# Side-chain recognition between a minibinder and an FtsZ C-terminal domain-containing protein

The target, a cell division protein FtsZ C-terminal domain-containing protein from Bacteroidales: MNNGITIWNGYPVHGDIKELDRIIESEDLIKLDKDDVVSVLSTEGESYVTSGVNADLVEAFNEAVNALPCKVDKVDELLIDFCFGNRQPKMSEFSSIKGPLSEANPDINIMWGISSDESLGDSYKVVLVASVKA

The starting minibinder, 66 residues long: EIEEEIKEKVKEFFKKNPSKEEIKKLLKELLIKYPGYWIIILKYFKKFSKGKRFKDLLLFDYPPDN

Here is the predicted structure of the unmutated complex.
């Protein structure tokens, strides 16, 4: 049994690897594909998958960030899946991500997309896939 | 249709190898002209920028809703 680490497509990852399958297989408004996920996981740092769910998009993002083992300024590669349910956010809600995201290091590589999942109802979900150097 | 107008405008824009400031200007223009289409606008910016980075789009000062 992996003690907190599981294997996805040959890559060790901390967290729920089913989230990676969901990112690739989900109905996308702005697509993230398998190569995008592999790009993060193939870096030499430790890989993490985290998520957050909230009625407020920024709170879902913050929940996912707070589940990382470090501050976001230590992340080298970041993939963000913004997952919407029955309610599409307004531009102002999406724009609010820049606050917490501005704390990332200036050299961070970020990939992002938007997917949908009707099971979320009026909530938002944010999934992060992150590579963190030791 | 409006999505096709957006797609064609963004496609032609990126053929000209625009500067960072030109990118911000067009993005703001389109968001104001087509506010209900902001996700579609971002989709085509991602598609036609050829992976040139979306960190700038997440940090962009989006105009107010309506």
């Amino acid at each position: 049994m992996n003690n907190g680490i599981t294997i996805w497509n040959g890559y060790p990852v901390h967290g729920d690897i089913k989230e990676l399958d969901r990112i690739i297989e989900s109905e996308d408004l702005i697509k993230l594909d398998k190569d995008d996920v592999v790009s993060v996981l193939s870096t030499e740092g430790e890989s993490y998958v985290t998520s957050g769910v909230n009625a407020d998009l920024v709170e879902a993002f913050n929940e996912a960030v707070n589940a990382l083992p470090c501050k976001v300024d230590k992340v080298d590669e970041l993939l963000i899946d913004f997952c919407f349910g029955n309610r599409q956010p307004k531009m102002s809600e999406f724009s609010s991500i820049k606050g917490p995201l501005s704390e990332a290091n200036p050299d961070i590589n970020i990939m992002w997309g938007i997917s949908s999942d009707e099971s979320l109802g009026d909530s938002y979900k944010v999934v992060l896939v992150a590579s963190v150097k030791a | 249709e409006i999505e096709e107008e957006i797609k064609e405008k963004v496609k032609e824009f990126f053929k000209k190898n625009p500067s960072k400031e030109e990118i911000k200007k067009l993005l703001k223009e389109l968001l104001i002209k087509y506010p209900g289409y902001w996700i579609i606008i971002l989709k085509y910016f991602k598609k036609f920028s050829k992976g040139k980075r979306f960190k700038d789009l997440l940090l962009f000062d989006y105009p107010p809703d309506n």

The site is largely hydrophobic. The target's strands supply Phe82, Ile110, Trp112 and Ile114, while its helical residues include Met91, Phe94, Leu101 and the charged Lys98. Loops around Ile30, Pro89 and Pro106 complete the surface, which the binder meets mainly with its third and fourth helices and its tail.

All structures and binding effects here are computed, so they are plausible estimates rather than measurements. Each mutant is made from the baseline, the best design so far, and compared with it.

## Mutant 1

Changing leucine 31 to glutamine, phenylalanine 54 to tyrosine and lysine 55 to leucine is predicted to impair binding. Position 31 loosens its contact with target Met91, while positions 54 and 55 lose their hydrogen bonds to target Trp112, Pro106 and Ile108. The mutations' separate costs are unknown.

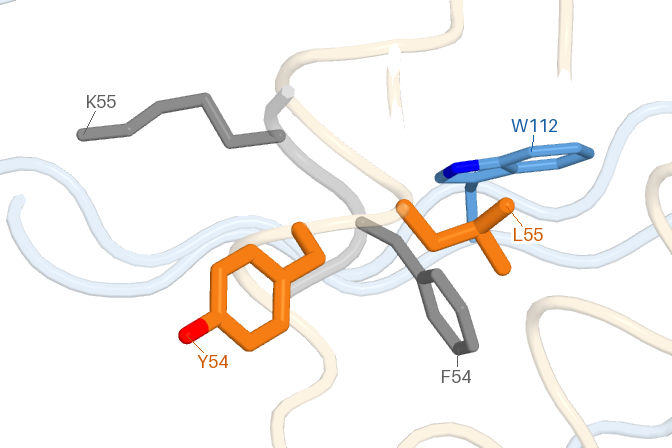
Lysine 55 to leucine and phenylalanine 54 to tyrosine near target Trp112, with the old binder laid onto the new pose (old side chains gray, new orange, target blue). Throughout, dashed lines are the polar contacts of just the one model drawn; the text counts only contacts that most of the models share.

## Mutant 2

With isoleucine 39 to glutamine, aspartate 61 to glutamate and tyrosine 62 to asparagine, the design ranks lower. Its placement is uncertain. In the baseline, Ile39 lies against target Leu29, Ile30 and Ile114, and Tyr62 against target Phe94, so polar replacements plausibly sacrifice hydrophobic contact.

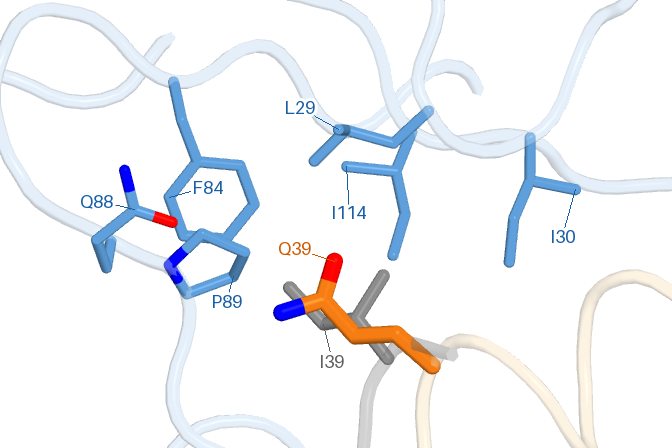
Isoleucine 39 to glutamine, with target Leu29, Ile30 and Ile114.

## Mutant 3

Isoleucine 39 to aspartate, lysine 46 to phenylalanine and phenylalanine 60 to serine greatly reduce predicted binding. No reliable complex emerges. Possible causes include a charge in the hydrophobic patch around position 39 and removal of Lys46's hydrogen bond to the target's Lys31 backbone.

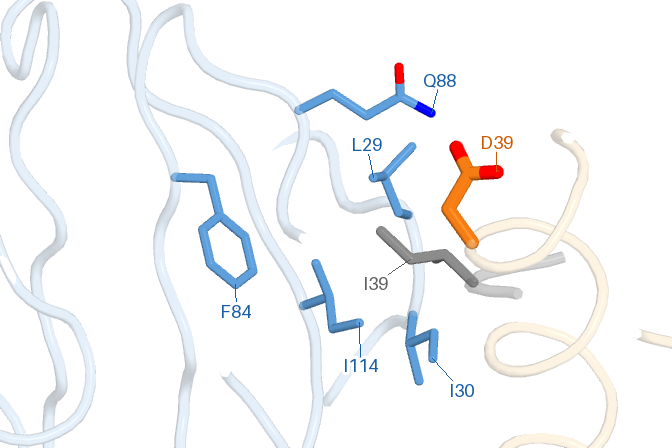
Isoleucine 39 to aspartate, with target Leu29, Ile30 and Ile114.

## Mutant 4

Tryptophan 38 to arginine makes the design less likely to bind, by the model. The indole covers target Pro89, Lys90, Met91 and Phe94, whereas the mutant cannot be placed with confidence. A flexible, charged chain is probably a poor substitute for that broad ring.

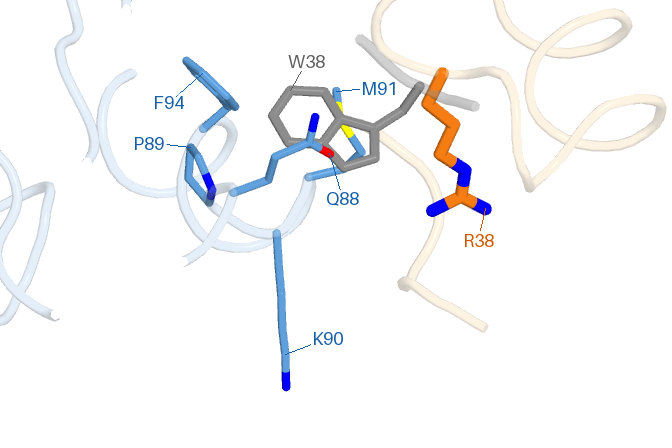
Tryptophan 38 to arginine, with target Pro89, Met91 and Phe94.

## Mutant 5

The combination of lysine 46 to threonine, arginine 53 to tyrosine and leucine 58 to arginine ranks lower. Leu58 nestles among target Phe82, Phe94, Leu101 and Trp112. Arginine instead skims the region around target Pro106 and the binder shifts, suggesting that the hydrophobic pocket rejects a charge.

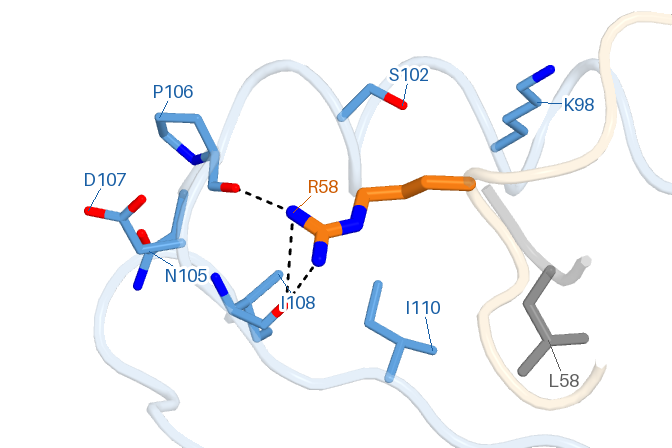
Leucine 58 to arginine near target Lys98, Pro106 and Ile110, with the old binder laid onto the new pose.

## Mutant 6

Aspartate 65 to tryptophan is predicted to impair binding. This tail aspartate hydrogen-bonds to target Ser92 and the backbone of Met91 and Ser92. Tryptophan cannot accept such bonds and only grazes target Met91.

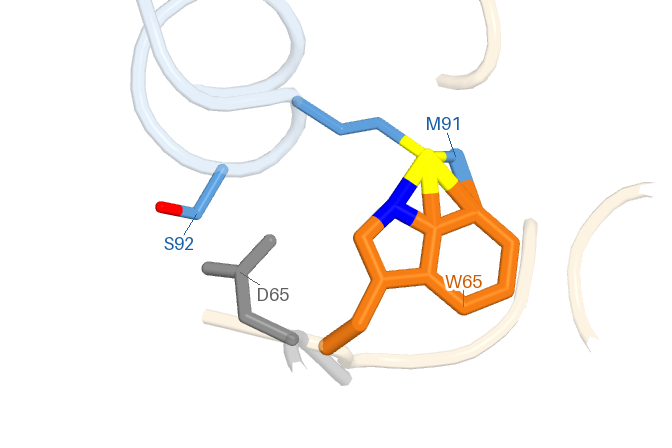
Aspartate 65 to tryptophan near target Met91 and Ser92, with the old binder laid onto the new pose.

## Mutant 7

With glutamate 1 to serine, isoleucine 23 to valine and arginine 53 to phenylalanine, the design ranks higher and becomes the baseline. None of the new residues holds a persistent contact with the target. Neighboring Phe54 gains one with target Met111, so the benefit may be indirect, and no single mutation can be credited.

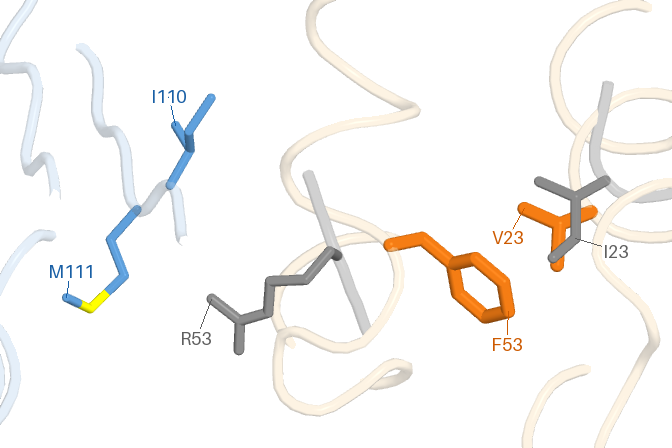
Arginine 53 to phenylalanine and isoleucine 23 to valine, with target Ile110 and Met111.

## Mutant 8

Tyrosine 62 to phenylalanine leaves predicted binding essentially unchanged, and the baseline keeps tyrosine. Either ring rests on target Met91, Phe94 and Ser95, suggesting that the hydroxyl adds little.

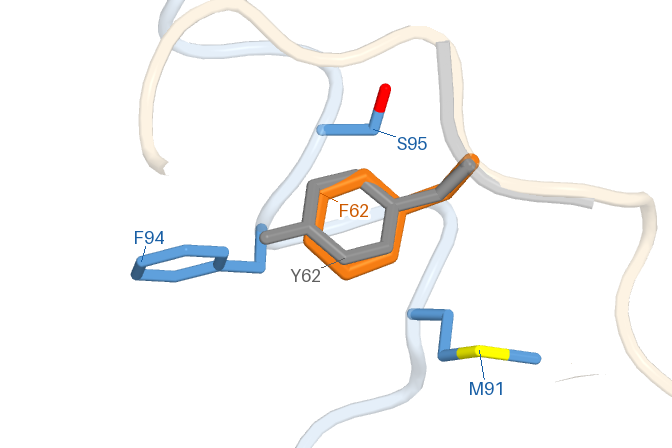
Tyrosine 62 to phenylalanine, with target Met91, Phe94 and Ser95.

## Mutant 9

Leucine 42 to glutamine, leucine 57 to phenylalanine and leucine 58 to arginine make the design far less likely to bind, by the model. The original leucines all meet target Trp112, and Leu42 and Leu58 also reach target Phe94. The mutant has no dependable pose, probably because polarity and charge disrupt this hydrophobic cluster.

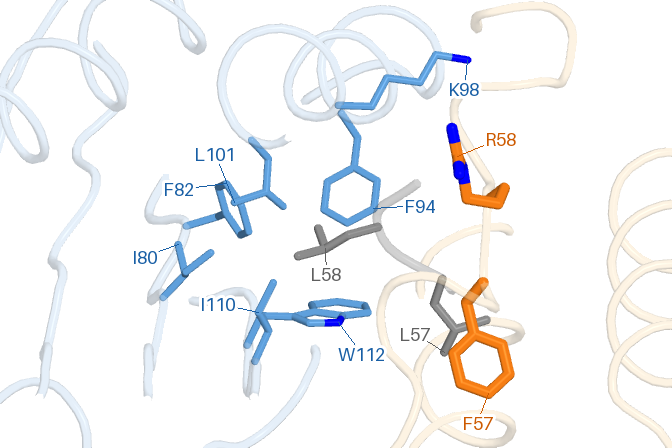
Leucine 58 to arginine and leucine 57 to phenylalanine, laid onto the earlier pose near target Phe82, Phe94 and Trp112.

## Mutant 10

After leucine 31 to glutamate, glycine 36 to lysine and tyrosine 62 to phenylalanine, predicted binding is reduced. Glu31 sets a charge against target Met91, Lys36 brushes target Gln88, and ring 62 loses target Phe94 and Ser95. Since Phe62 alone is neutral, the glutamate is a reasonable suspect, though it is not isolated.

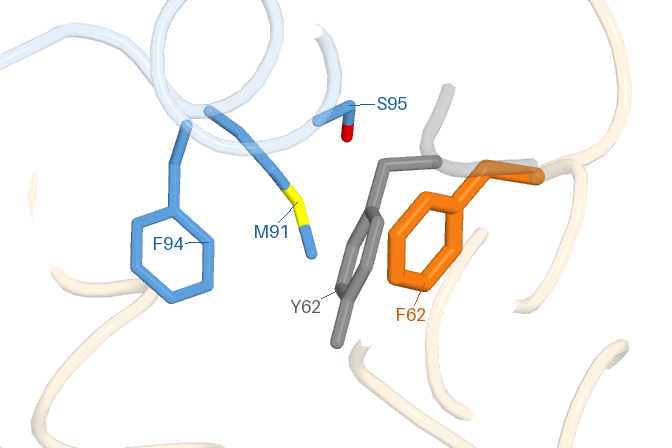
Tyrosine 62 to phenylalanine, beside target Met91, Phe94 and Ser95.

## Mutant 11

Glycine 36 to lysine alone is predicted to improve binding and joins the baseline. Neither residue at this loop position steadily touches the target, so contacts do not explain the gain. The result does strengthen the suspicion of Glu31 in the previous mutant.

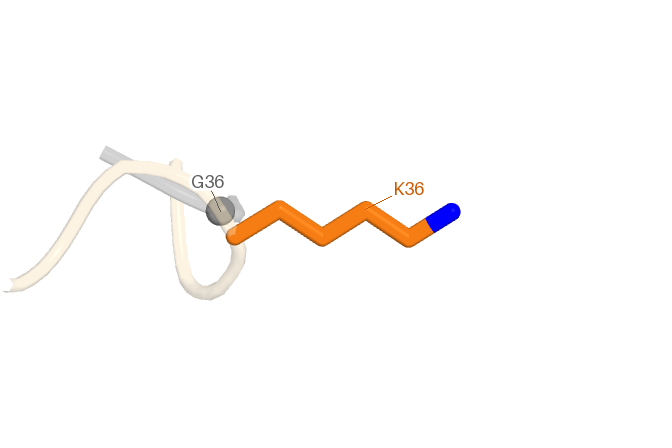
Glycine 36 to lysine, with no target residue close enough to draw.

## Mutant 12

Tyrosine 62 to tryptophan ranks far lower. The larger ring still meets target Met91, Phe94 and Ser95, but the binder's Pro63 loses contact with Met91. Extra bulk may disturb the tail, although this small change hardly explains so large a drop.

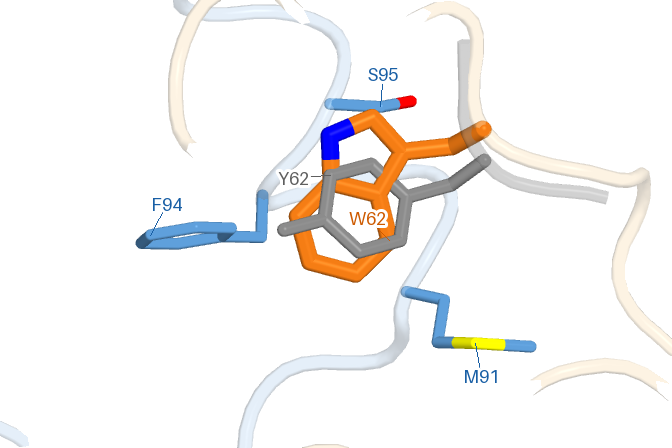
Tyrosine 62 to tryptophan, with target Met91, Phe94 and Ser95.

## Mutant 13

Changing lysine 55 to phenylalanine reduces predicted binding. A hydrogen bond to the target's Pro106 backbone gives way to packing against its Ile108 and Ile110, and the binder's Leu59 loses target Leu101. The new hydrophobic contact apparently fails to repay these losses.

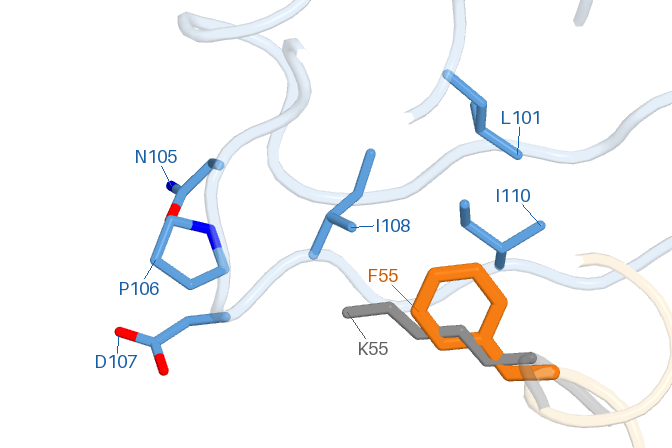
Lysine 55 to phenylalanine, with target Pro106, Ile108 and Ile110.

## Mutant 14

Together, isoleucine 39 to phenylalanine, leucine 42 to valine and lysine 43 to methionine are predicted to impair binding severely. Position 39 loses target Ile30 and Gln88, and the shorter Val42 no longer reaches target Phe94, while Met43 keeps target Ile30. All the replacements are hydrophobic, which suggests that shape also matters along the third helix.

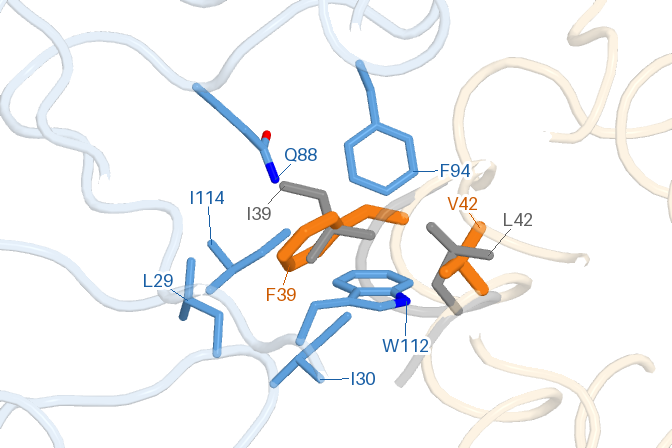
Isoleucine 39 to phenylalanine and leucine 42 to valine, with target Ile30, Phe94 and Trp112.

## Mutant 15

The design with tryptophan 38 to isoleucine, lysine 46 to glutamate and aspartate 61 to glutamine ranks far lower. Ile38 keeps target Met91 and Phe94 but gives up Pro89, Lys90 and Ile114. Position 46 loses its hydrogen bond to target Lys31, and position 61 its salt bridge with target Lys98. Any of these losses may contribute.

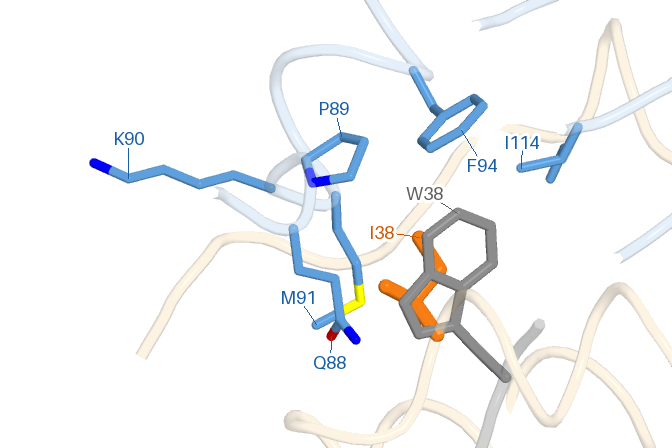
Tryptophan 38 to isoleucine, with target Pro89, Met91 and Phe94.

## Mutant 16

Isoleucine 39 to leucine, lysine 55 to tyrosine and leucine 59 to valine make binding less likely, by the model. Leu39 retains only target Leu29, Tyr55 trades the hydrogen bond to target Pro106 for contact with Ile110, and Val59 falls short of target Leu101. Even the conservative replacements shed contacts.

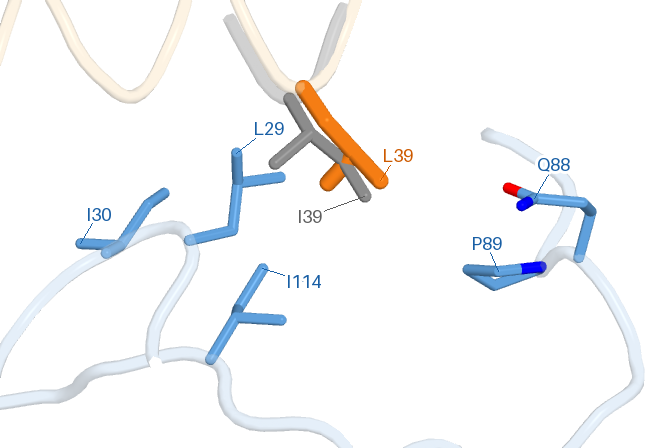
Isoleucine 39 to leucine, with target Leu29, Ile30 and Ile114.

## Mutant 17

Lysine 43 to leucine ranks lower. Both side chains lie against target Ile30, so the contacts offer no explanation. Lysine may suit the position by combining a nonpolar stem with a readily solvated tip.

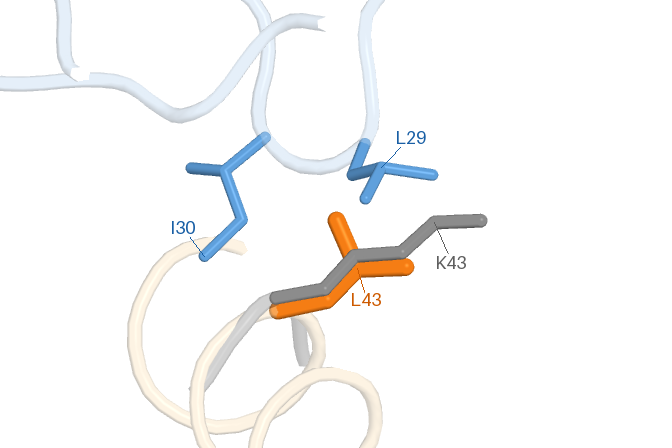
Lysine 43 to leucine, with target Leu29 and Ile30.

## Mutant 18

Phenylalanine 54 to aspartate improves predicted binding and is carried forward. The residue keeps its backbone hydrogen bond to target Trp112 and now rests against that tryptophan instead of target Met111. Such a bond needs no aromatic side chain, but the contacts leave aspartate's advantage unclear.

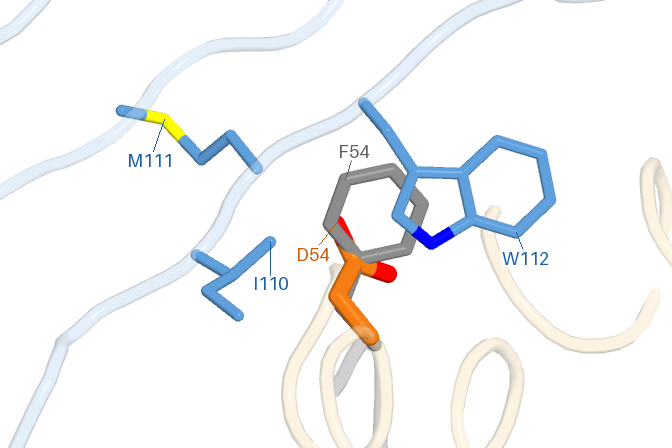
Phenylalanine 54 to aspartate, with target Ile110, Met111 and Trp112.

## The resulting design and the target's preferences

Mutant 18 is the best overall and ranks far higher than the start. It carries glutamate 1 to serine, isoleucine 23 to valine, glycine 36 to lysine, arginine 53 to phenylalanine and phenylalanine 54 to aspartate.

Its sequence: SIEEEIKEKVKEFFKKNPSKEEVKKLLKELLIKYPKYWIIILKYFKKFSKGKFDKDLLLFDYPPDN

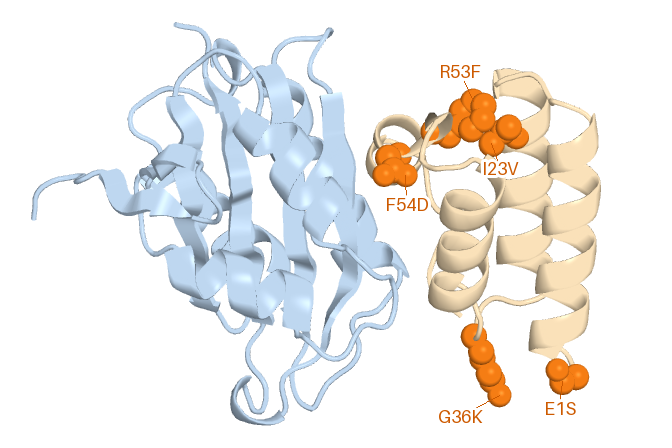
The final complex, with the target pale blue, the binder pale orange and side chains that differ from the start as orange spheres.

The predictions favor a closely fitted hydrophobic center on the binder: a broad ring at 38, isoleucine at 39, and leucines at 42, 57 and 58 around target Trp112, flanked by leucines at 31 and 59. Apart from Trp38, this evidence comes from combined mutations. Position 62 accepts tyrosine or phenylalanine, but tryptophan fares poorly.

Around that center, they favor lysine at 43, lysines at 46 and 55 for hydrogen bonds to the target backbone (at Trp112 and Pro106 in the final design), Asp61 opposite target Lys98, and Asp65 beside target Ser92. They also prefer lysine at 36 and aspartate at 54. The changes to avoid are those that bury charge in the center, reshape its fitted side chains, or replace the surrounding polar contacts with hydrophobic bulk.